# Substitutions at the interface of a nanobody and a TfoX N-terminal domain protein

The target was a TfoX N-terminal domain-containing protein from an Actinomycetes bacterium: MAATVEELFEEVATRLVAEGAERGRMLRSEGLKAGGRFFAFAKGHELVVKLPATRVRELVDCGAGEPFRSGGRVMKEWVTLRPSSSGALTHYVAEAREFVL

The starting binder was a nanobody of 125 residues: DVQLVESGGGLVNPGGSLRLSCAASGRTSNIFIMGWFRQAPGKEREFVVAIFKYGTTYDAVSLEGRFTISRDNAKNTVYLQINSLRPEDTAVYYCASILRPRSASILGPGDVDYWGQGTLVTVSS

The two are predicted to dock like this:
């Protein structure tokens, strides 16, 4: 069976925690933090990451991502993605970690 | 129970390369992480590299990318490719498996559920 985004995220999270990242709860999901700031979480087949607003716009405009909404509001620095591989997921999560450091 | 059998150790020249194998048998479907540790004379067993169930890999930063793990799922075998060998890489290399992915916060020896017997790599000086 193909892995879900959530399963791939758990592998990447385990690696990143070994490298010094932190776990925390985010909206009933386990998320990742750096310097006390959340930057990534996953549920099902969706990865949600924090990125610069211009980068979020690029991903939405090209169809790779969708705007992330919280409480009905579009969050300018968050994007929902559906990576199909561990490599793609790792890339986005690393980019998000860099943004919040 | 999981059994791990390493092979491929031996004597190599500095700058050379070596490929180690670890064949897993038994109840392998529950393995979350397979990987390699090493123990140099007089030192504690230390993490080298791991591969996760769904293909994520992780290697120790201090090894500068010289150690690469790969897997053949059909054979339940993982491989350790060691490049640019140095005398300080001389060690017994152990295959390791971890079954439970829960909050295992670090990939230390205490996280390992099953060990192989070890295979000696000697890099001549």
């Amino acid at each position: 069976m193909a892995a879900t985004v959530e399963e791939l995220f758990e592998e990447v999270a385990t690696r990143l925690v070994a490298e010094g990242a932190e776990r925390g709860r985010m909206l009933r999901s386990e998320g990742l933090k750096a310097g006390g700031r959340f930057f990534a979480f996953a549920k099902g087949h969706e990865l949600v990451v924090k990125l610069p607003a211009t980068r979020v716009r690029e991903l939405v405009d090209c169809g790779a991502g969708e705007p992330f909404r919280s409480g009905g509001r579009v969050m300018k620095e968050w994007v929902t993605l559906r990576p199909s591989s561990s490599g793609a997921l790792t890339h986005y999560v690393a980019e998000a970690r860099e943004f919040v450091l | 129970d999981v059994q791990l059998v390493e092979s491929g150790g031996g004597l190599v020249n500095p700058g050379g390369s070596l490929r180690l194998s670890c064949a897993a048998s038994g109840r392998t479907s529950n393995i979350f992480i397979m990987g390699w540790f090493r123990q140099a004379p007089g030192k504690e067993r230390e993490f080298v590299v791991a591969i996760f169930k769904y293909g994520t890999t992780y290697d120790a930063v201090s090894l500068e990318g010289r150690f690469t793990i790969s897997r053949d799922n059909a054979k339940n075998t993982v491989y350790l490719q060691i490049n640019s060998l140095r005398p300080e890489d001389t060690a017994v290399y152990y295959c390791a498996s971890i079954l439970r992915p829960r909050s295992a916060s670090i990939l230390g020896p205490g996280d390992v559920d099953y060990w192989g017997q070890g295979t000696l790599v000697t890099v001549s000086s």

The site lay mainly on a helical stretch of the target running from E7 to E19. The binder approached it through CDR2 and through F32 of CDR1, with most contacts converging on target E11. Residues are numbered sequentially along each chain, not by an antibody scheme.

All structures and effects on binding described here were computed predictions rather than measurements. Each round modified the best design so far, called the template, and was judged against it.

## CDR2 and the target helix

Bearing the T56I substitution, the binder of round 1 was predicted to bind less strongly. T56 had packed against target E11 and formed hydrogen bonds with both E11 and S86. Isoleucine removes the hydroxyl and adds bulk, which may have crowded the helix, although the variant could not be placed reliably.

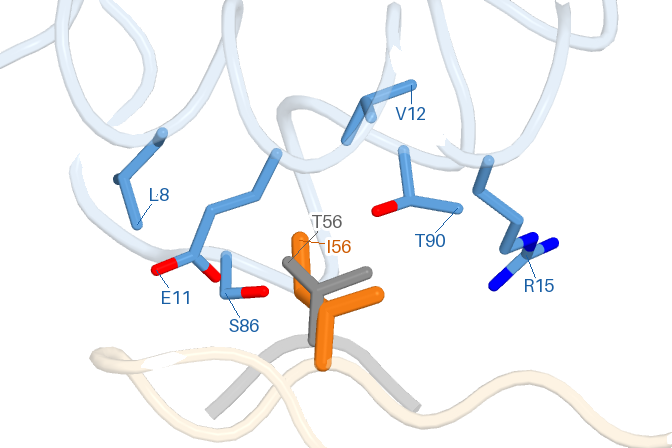
T56I near target E11, R15 and S86, with the old side chain in gray, the new one in orange and target residues in blue. Throughout, dashed lines are the polar contacts of just the one model drawn; the text follows the consensus of the predictions, so the two can differ.

Round 2 concerned F52W with T57S, which together greatly hurt predicted binding. F52 had rested on target E11 and T14, and T57 had made a backbone hydrogen bond to target R15. No dependable pose emerged, and the loss could not be assigned to either substitution alone.

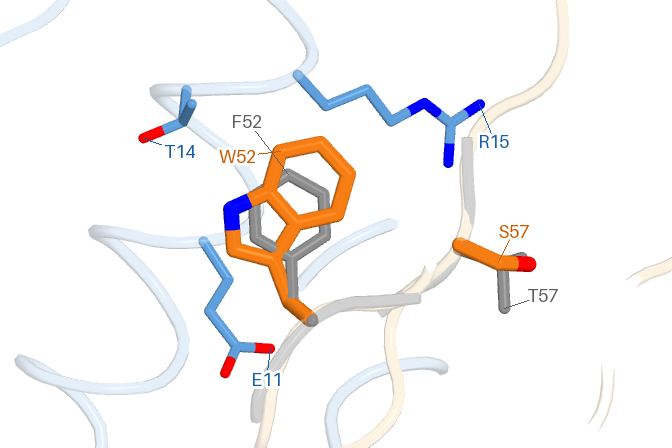
F52W and T57S laid onto the template's pose, beside target E11, T14 and R15.

For F52T, in round 3, the computed verdict was strongly destabilizing for binding. The pose was uncertain, but threonine was probably too small to replace a phenyl ring spanning target T14 and the aliphatic part of E11.

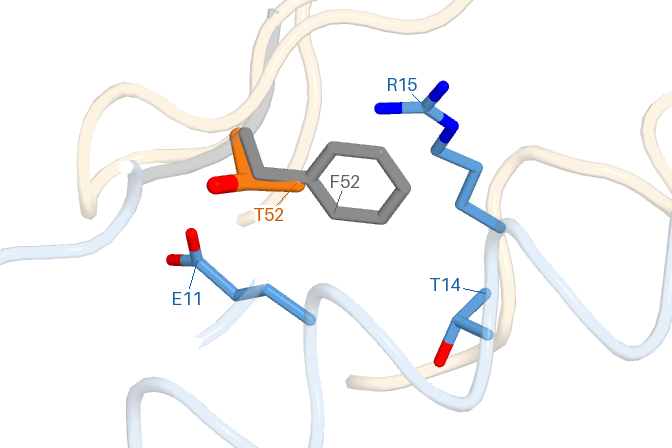
F52T laid onto the template's pose, with target E11, T14 and R15.

Carrying I33L and T56A, the binder of round 4 was predicted to bind more strongly, and it became the template. Position 33 had no consistent target contact before or after. A56 gave up the threonine's hydrogen bonds and only grazed target E11 and R15, while T57 lost its backbone bond to R15. In exchange, binder F32 and P101 gained packing against target E10, and Y58 gained a hydrogen bond to target E19. A smaller residue at 56 may have let the loops settle differently, which would fit the isoleucine result, but its effect was not separated from that of I33L.

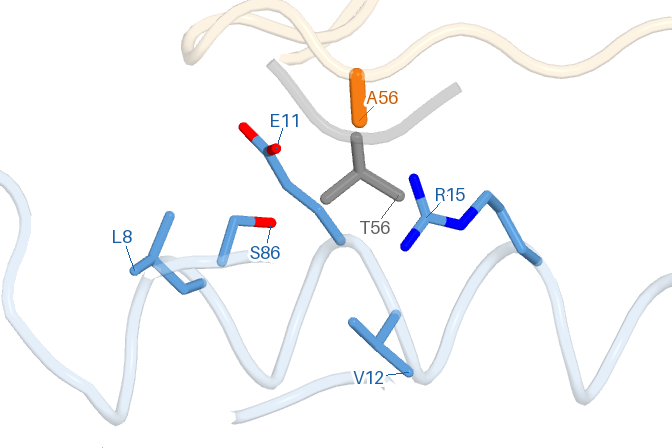
T56A among target L8, E11, V12, R15 and S86.

Round 5 turned to Y58T, which severely impaired modelled binding. The tyrosine had lain across target R15, A18 and E19 while hydrogen bonding to E19. The variant had no clear binding mode; threonine keeps a hydroxyl, but presumably lacked the ring's reach and surface.

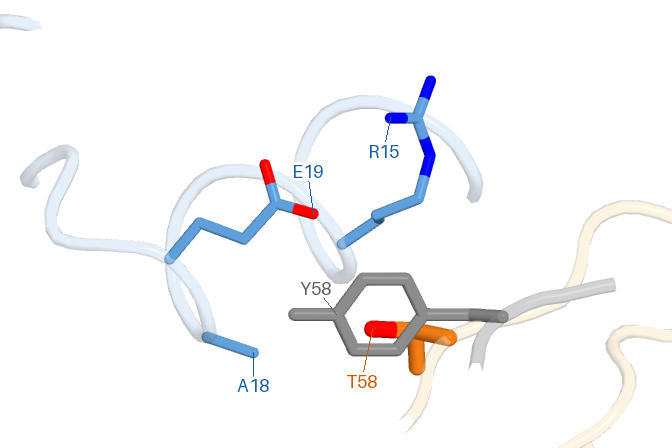
Y58T beside target R15, A18 and E19.

## CDR3 and the aromatic contacts

The change in round 6 was S103G, and the prediction was stabilizing for binding. The serine had only brushed target R23 and E30, whereas the glycine made a backbone hydrogen bond to R23, on a strand of the target. Glycine's conformational freedom may have allowed CDR3 to turn its backbone toward the arginine. The substitution was carried forward.

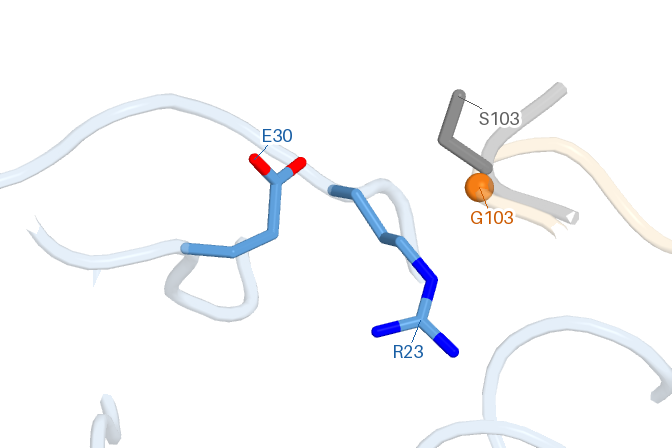
S103G with target R23 and E30.

With Y54R and Y58R, the binder of round 7 was expected to bind far less strongly. Y54 had packed against target A3, E7, L8 and E11, with a hydrogen bond to E7 and a backbone bond to E11, while Y58 covered target R15, A18 and E19. Arginines might seem suited to so acidic a helix, yet no reliable complex resulted. Opposite charge apparently could not compensate for losing both rings.

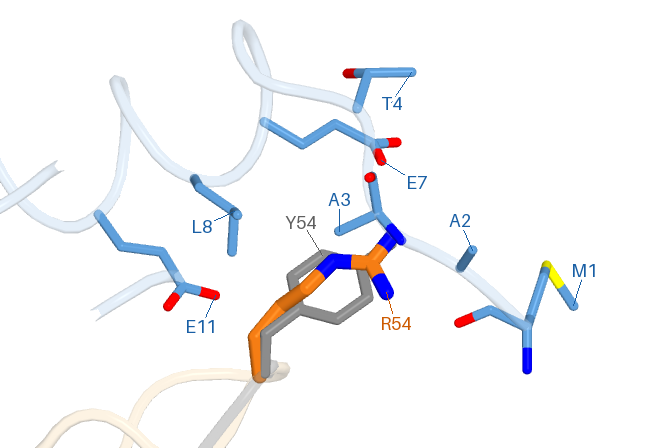
Y54R laid onto the template's pose, near target A3, E7, L8 and E11.

Round 8 concerned R102K, which left predicted binding about the same. Both cationic side chains made only marginal contact with target R23, so there was probably little to gain or lose. The template retained arginine.

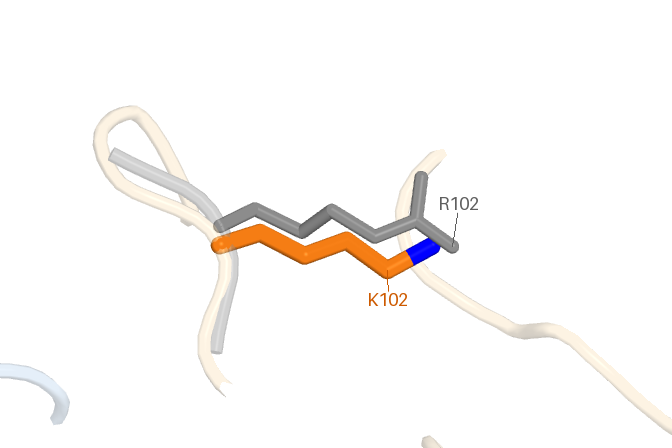
R102K, with no target residue close enough to be drawn.

For F32L, in round 9, the computed effect on binding was strongly destabilizing. This CDR1 phenylalanine had covered target E10, E11 and T14. The leucine variant could not be positioned with confidence, suggesting that hydrophobicity without a broad, flat face was insufficient.

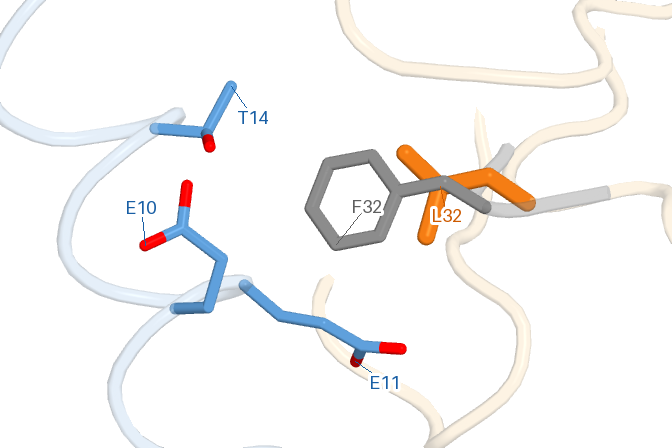
F32L beside target E10, E11 and T14.

Bearing F52L, the binder of round 10 was predicted to bind much more weakly. In this template F52 lay against target E11, T14 and R15. Leucine is larger and less polar than the threonine tried earlier, but it too left the pose unresolved, pointing to a need for the ring's shape.

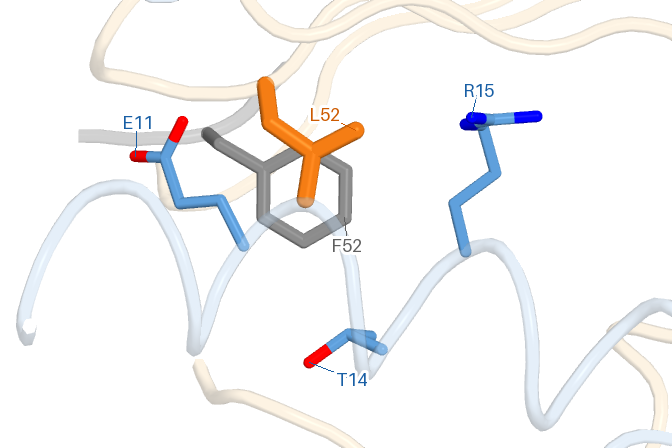
F52L beside target E11, T14 and R15.

Round 11 introduced P101V, which hurt modelled binding. The proline had packed against target E10, whereas valine merely skimmed E10 and R23. Proline also restricts the backbone, and may have held this part of CDR3 against the helix.

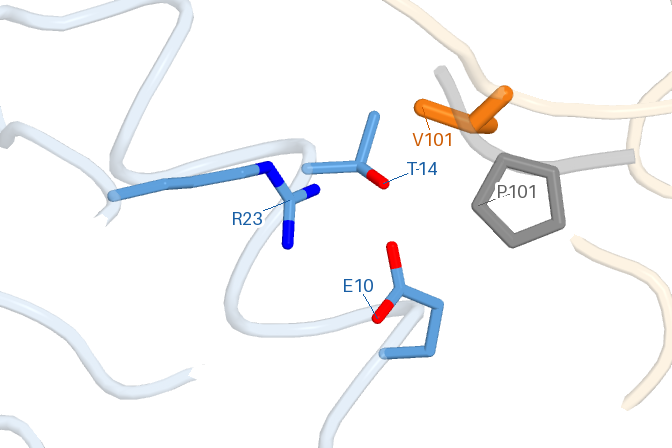
P101V with target E10, T14 and R23.

The change in round 12 was F52R, predicted to be highly destabilizing for binding. Arginine could in principle pair with target E11, but the phenylalanine had also contacted target T14 and the positively charged R15. No trustworthy pose was obtained. Loss of the ring was again a likely cause, perhaps compounded by repulsion from R15.

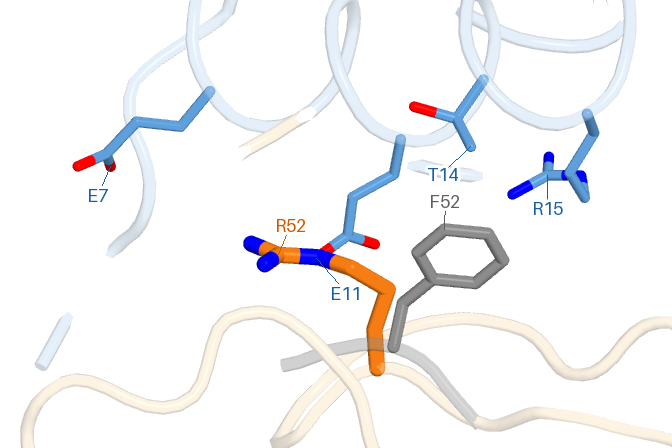
F52R laid onto the template's pose, with target E7, E11, T14 and R15.

Carrying D111A, the binder of round 13 was predicted to bind more strongly, and it replaced the template. Neither residue at 111 made lasting contact with the target, but other CDR3 contacts shifted. The backbone hydrogen bond to target R23 passed from G103 to R102, and packing against target T14 passed from L107 to I106. Removing the carboxylate may have reshaped the loop, although these exchanges did not by themselves explain the gain.

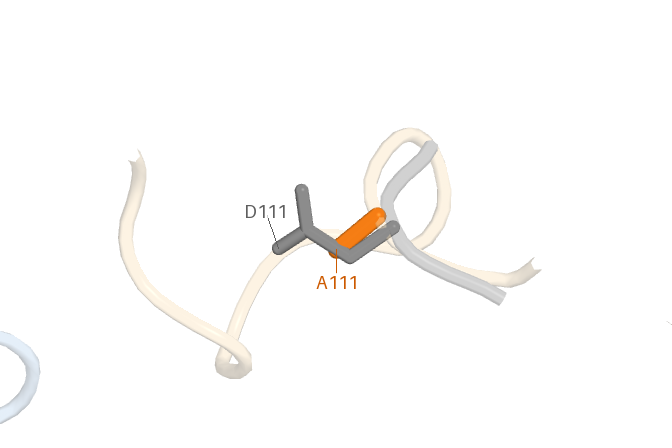
D111A, with no target residue near enough to be shown.

## The helix face from E7 to E19

Round 14 combined Y58E with S105K, which greatly hurt predicted binding. Y58 still lay over target R15, A18 and E19, though now without its hydrogen bond, while S105 lightly touched target V17 and A18. Glutamate removed the ring and may have been repelled by E19, but the pose was uncertain and the lysine's share remained unknown.

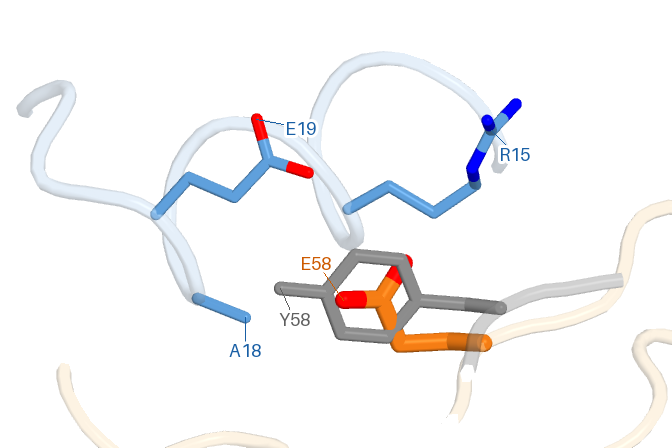
Y58E beside target R15, A18 and E19.

For K53T, in round 15, the computed verdict was strongly destabilizing for binding. K53 had engaged target E11 through a backbone hydrogen bond, which threonine could in principle retain, so the contacts did not explain the result. The variant lacked a dependable pose, possibly because a β-branched residue altered the CDR2 turn.

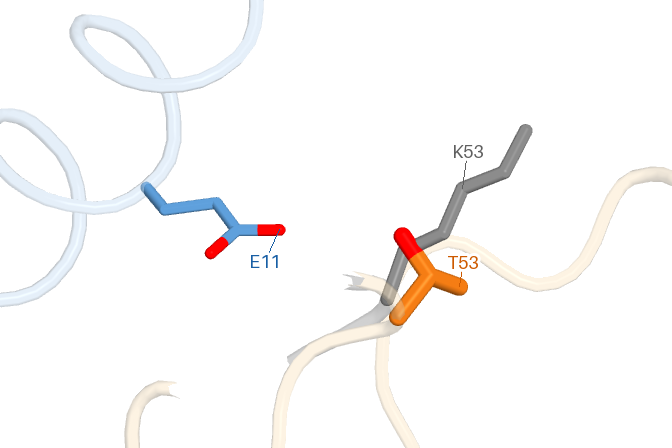
K53T laid onto the template's pose, with target E11.

With Y58P, the binder of round 16 was expected to bind far less strongly. Proline has neither the tyrosine's surface for covering target R15, A18 and E19 nor a backbone amide hydrogen, and may also have distorted the chain. As with the other variants lacking Y58, no convincing complex was found.

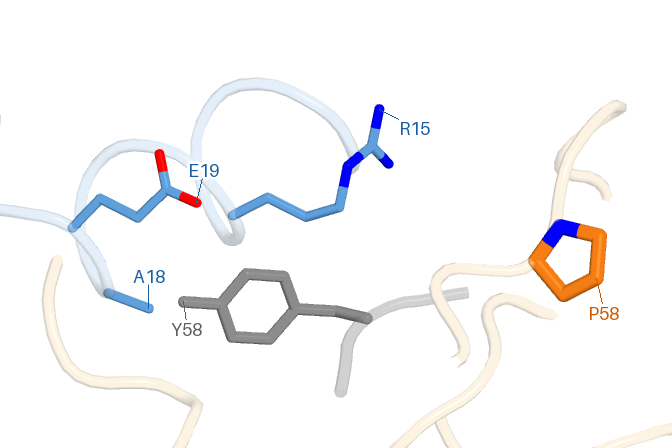
Y58P laid onto the template's pose, with target R15, A18 and E19.

Round 17 turned to Y54G, which sharply reduced modelled binding. Glycine removed the whole side chain that had lain among target A3, E7, L8 and E11, including the hydroxyl available to E7. That loss plausibly accounted for the binder's uncertain placement.

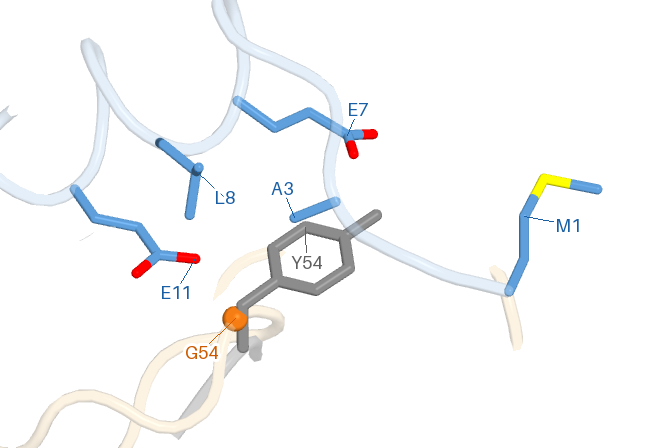
Y54G near target M1, A3, E7, L8 and E11.

The change in round 18 was Y54N, and the prediction was strongly destabilizing for binding. Asparagine can form hydrogen bonds, but is too short to reproduce the tyrosine's coverage from target A3 to E11, and no reliable pose emerged. Since both asparagine and glycine suit turns, the missing aromatic side chain was a likelier cause than backbone strain.

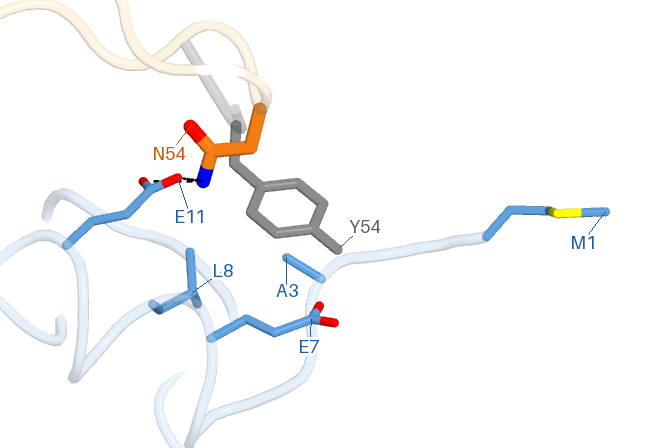
Y54N near target M1, A3, E7, L8 and E11.

Bearing K53G, the binder of round 19 was predicted to bind much less strongly. The variant could not be placed securely, and the lysine's backbone bond to target E11 again offered no direct explanation. Taken with K53T, the result suggested that lysine supported a loop conformation that neither a flexible nor a β-branched residue maintained.

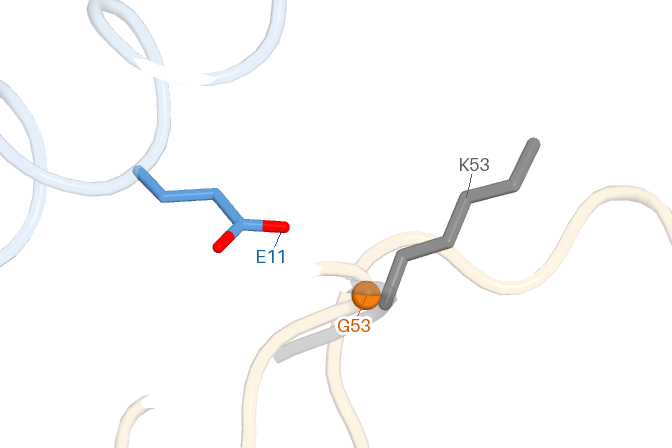
K53G laid onto the template's pose, with target E11.

## The interface as a whole

The best design was that of round 13, which carried I33L, T56A, S103G and D111A. It was predicted to bind far better than the starting nanobody, although its interface was modelled with only moderate confidence.

Its sequence was: DVQLVESGGGLVNPGGSLRLSCAASGRTSNIFLMGWFRQAPGKEREFVVAIFKYGATYDAVSLEGRFTISRDNAKNTVYLQINSLRPEDTAVYYCASILRPRGASILGPGAVDYWGQGTLVTVSS

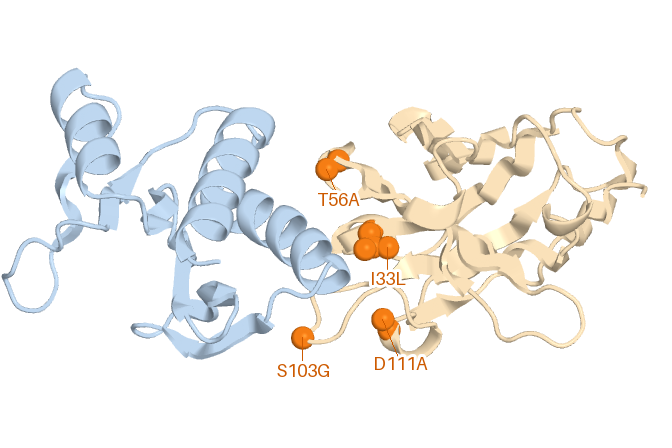
The whole final complex, with the target in pale blue, the binder in pale orange and side chains that differ from the start as orange spheres.

The predictions favored a binder that laid aromatic rings along the target helix: Y54 over target A3, E7, L8 and E11, F32 over E10, E11 and T14, F52 over E11, T14 and R15, and Y58 over R15, A18 and E19. Binder K53 and Y54 secured target E11 through backbone hydrogen bonds, with lysine preferred at 53, and Y54 also bonded to target E7. In CDR3, proline was preferred at 101 against target E10, R102 made a backbone bond to target R23, and the hydrophobic I106 and L107 met target T14 and A18, respectively.

The predicted gains came from around this core, with glycine at binder position 103, alanine at 111, and alanine at 56 together with leucine at 33. The predictions argued against added bulk at 56, against replacing K53 or P101, and against exchanging the aromatic residues for aliphatic, small or charged ones, even where a positive charge appeared to complement the target's glutamates.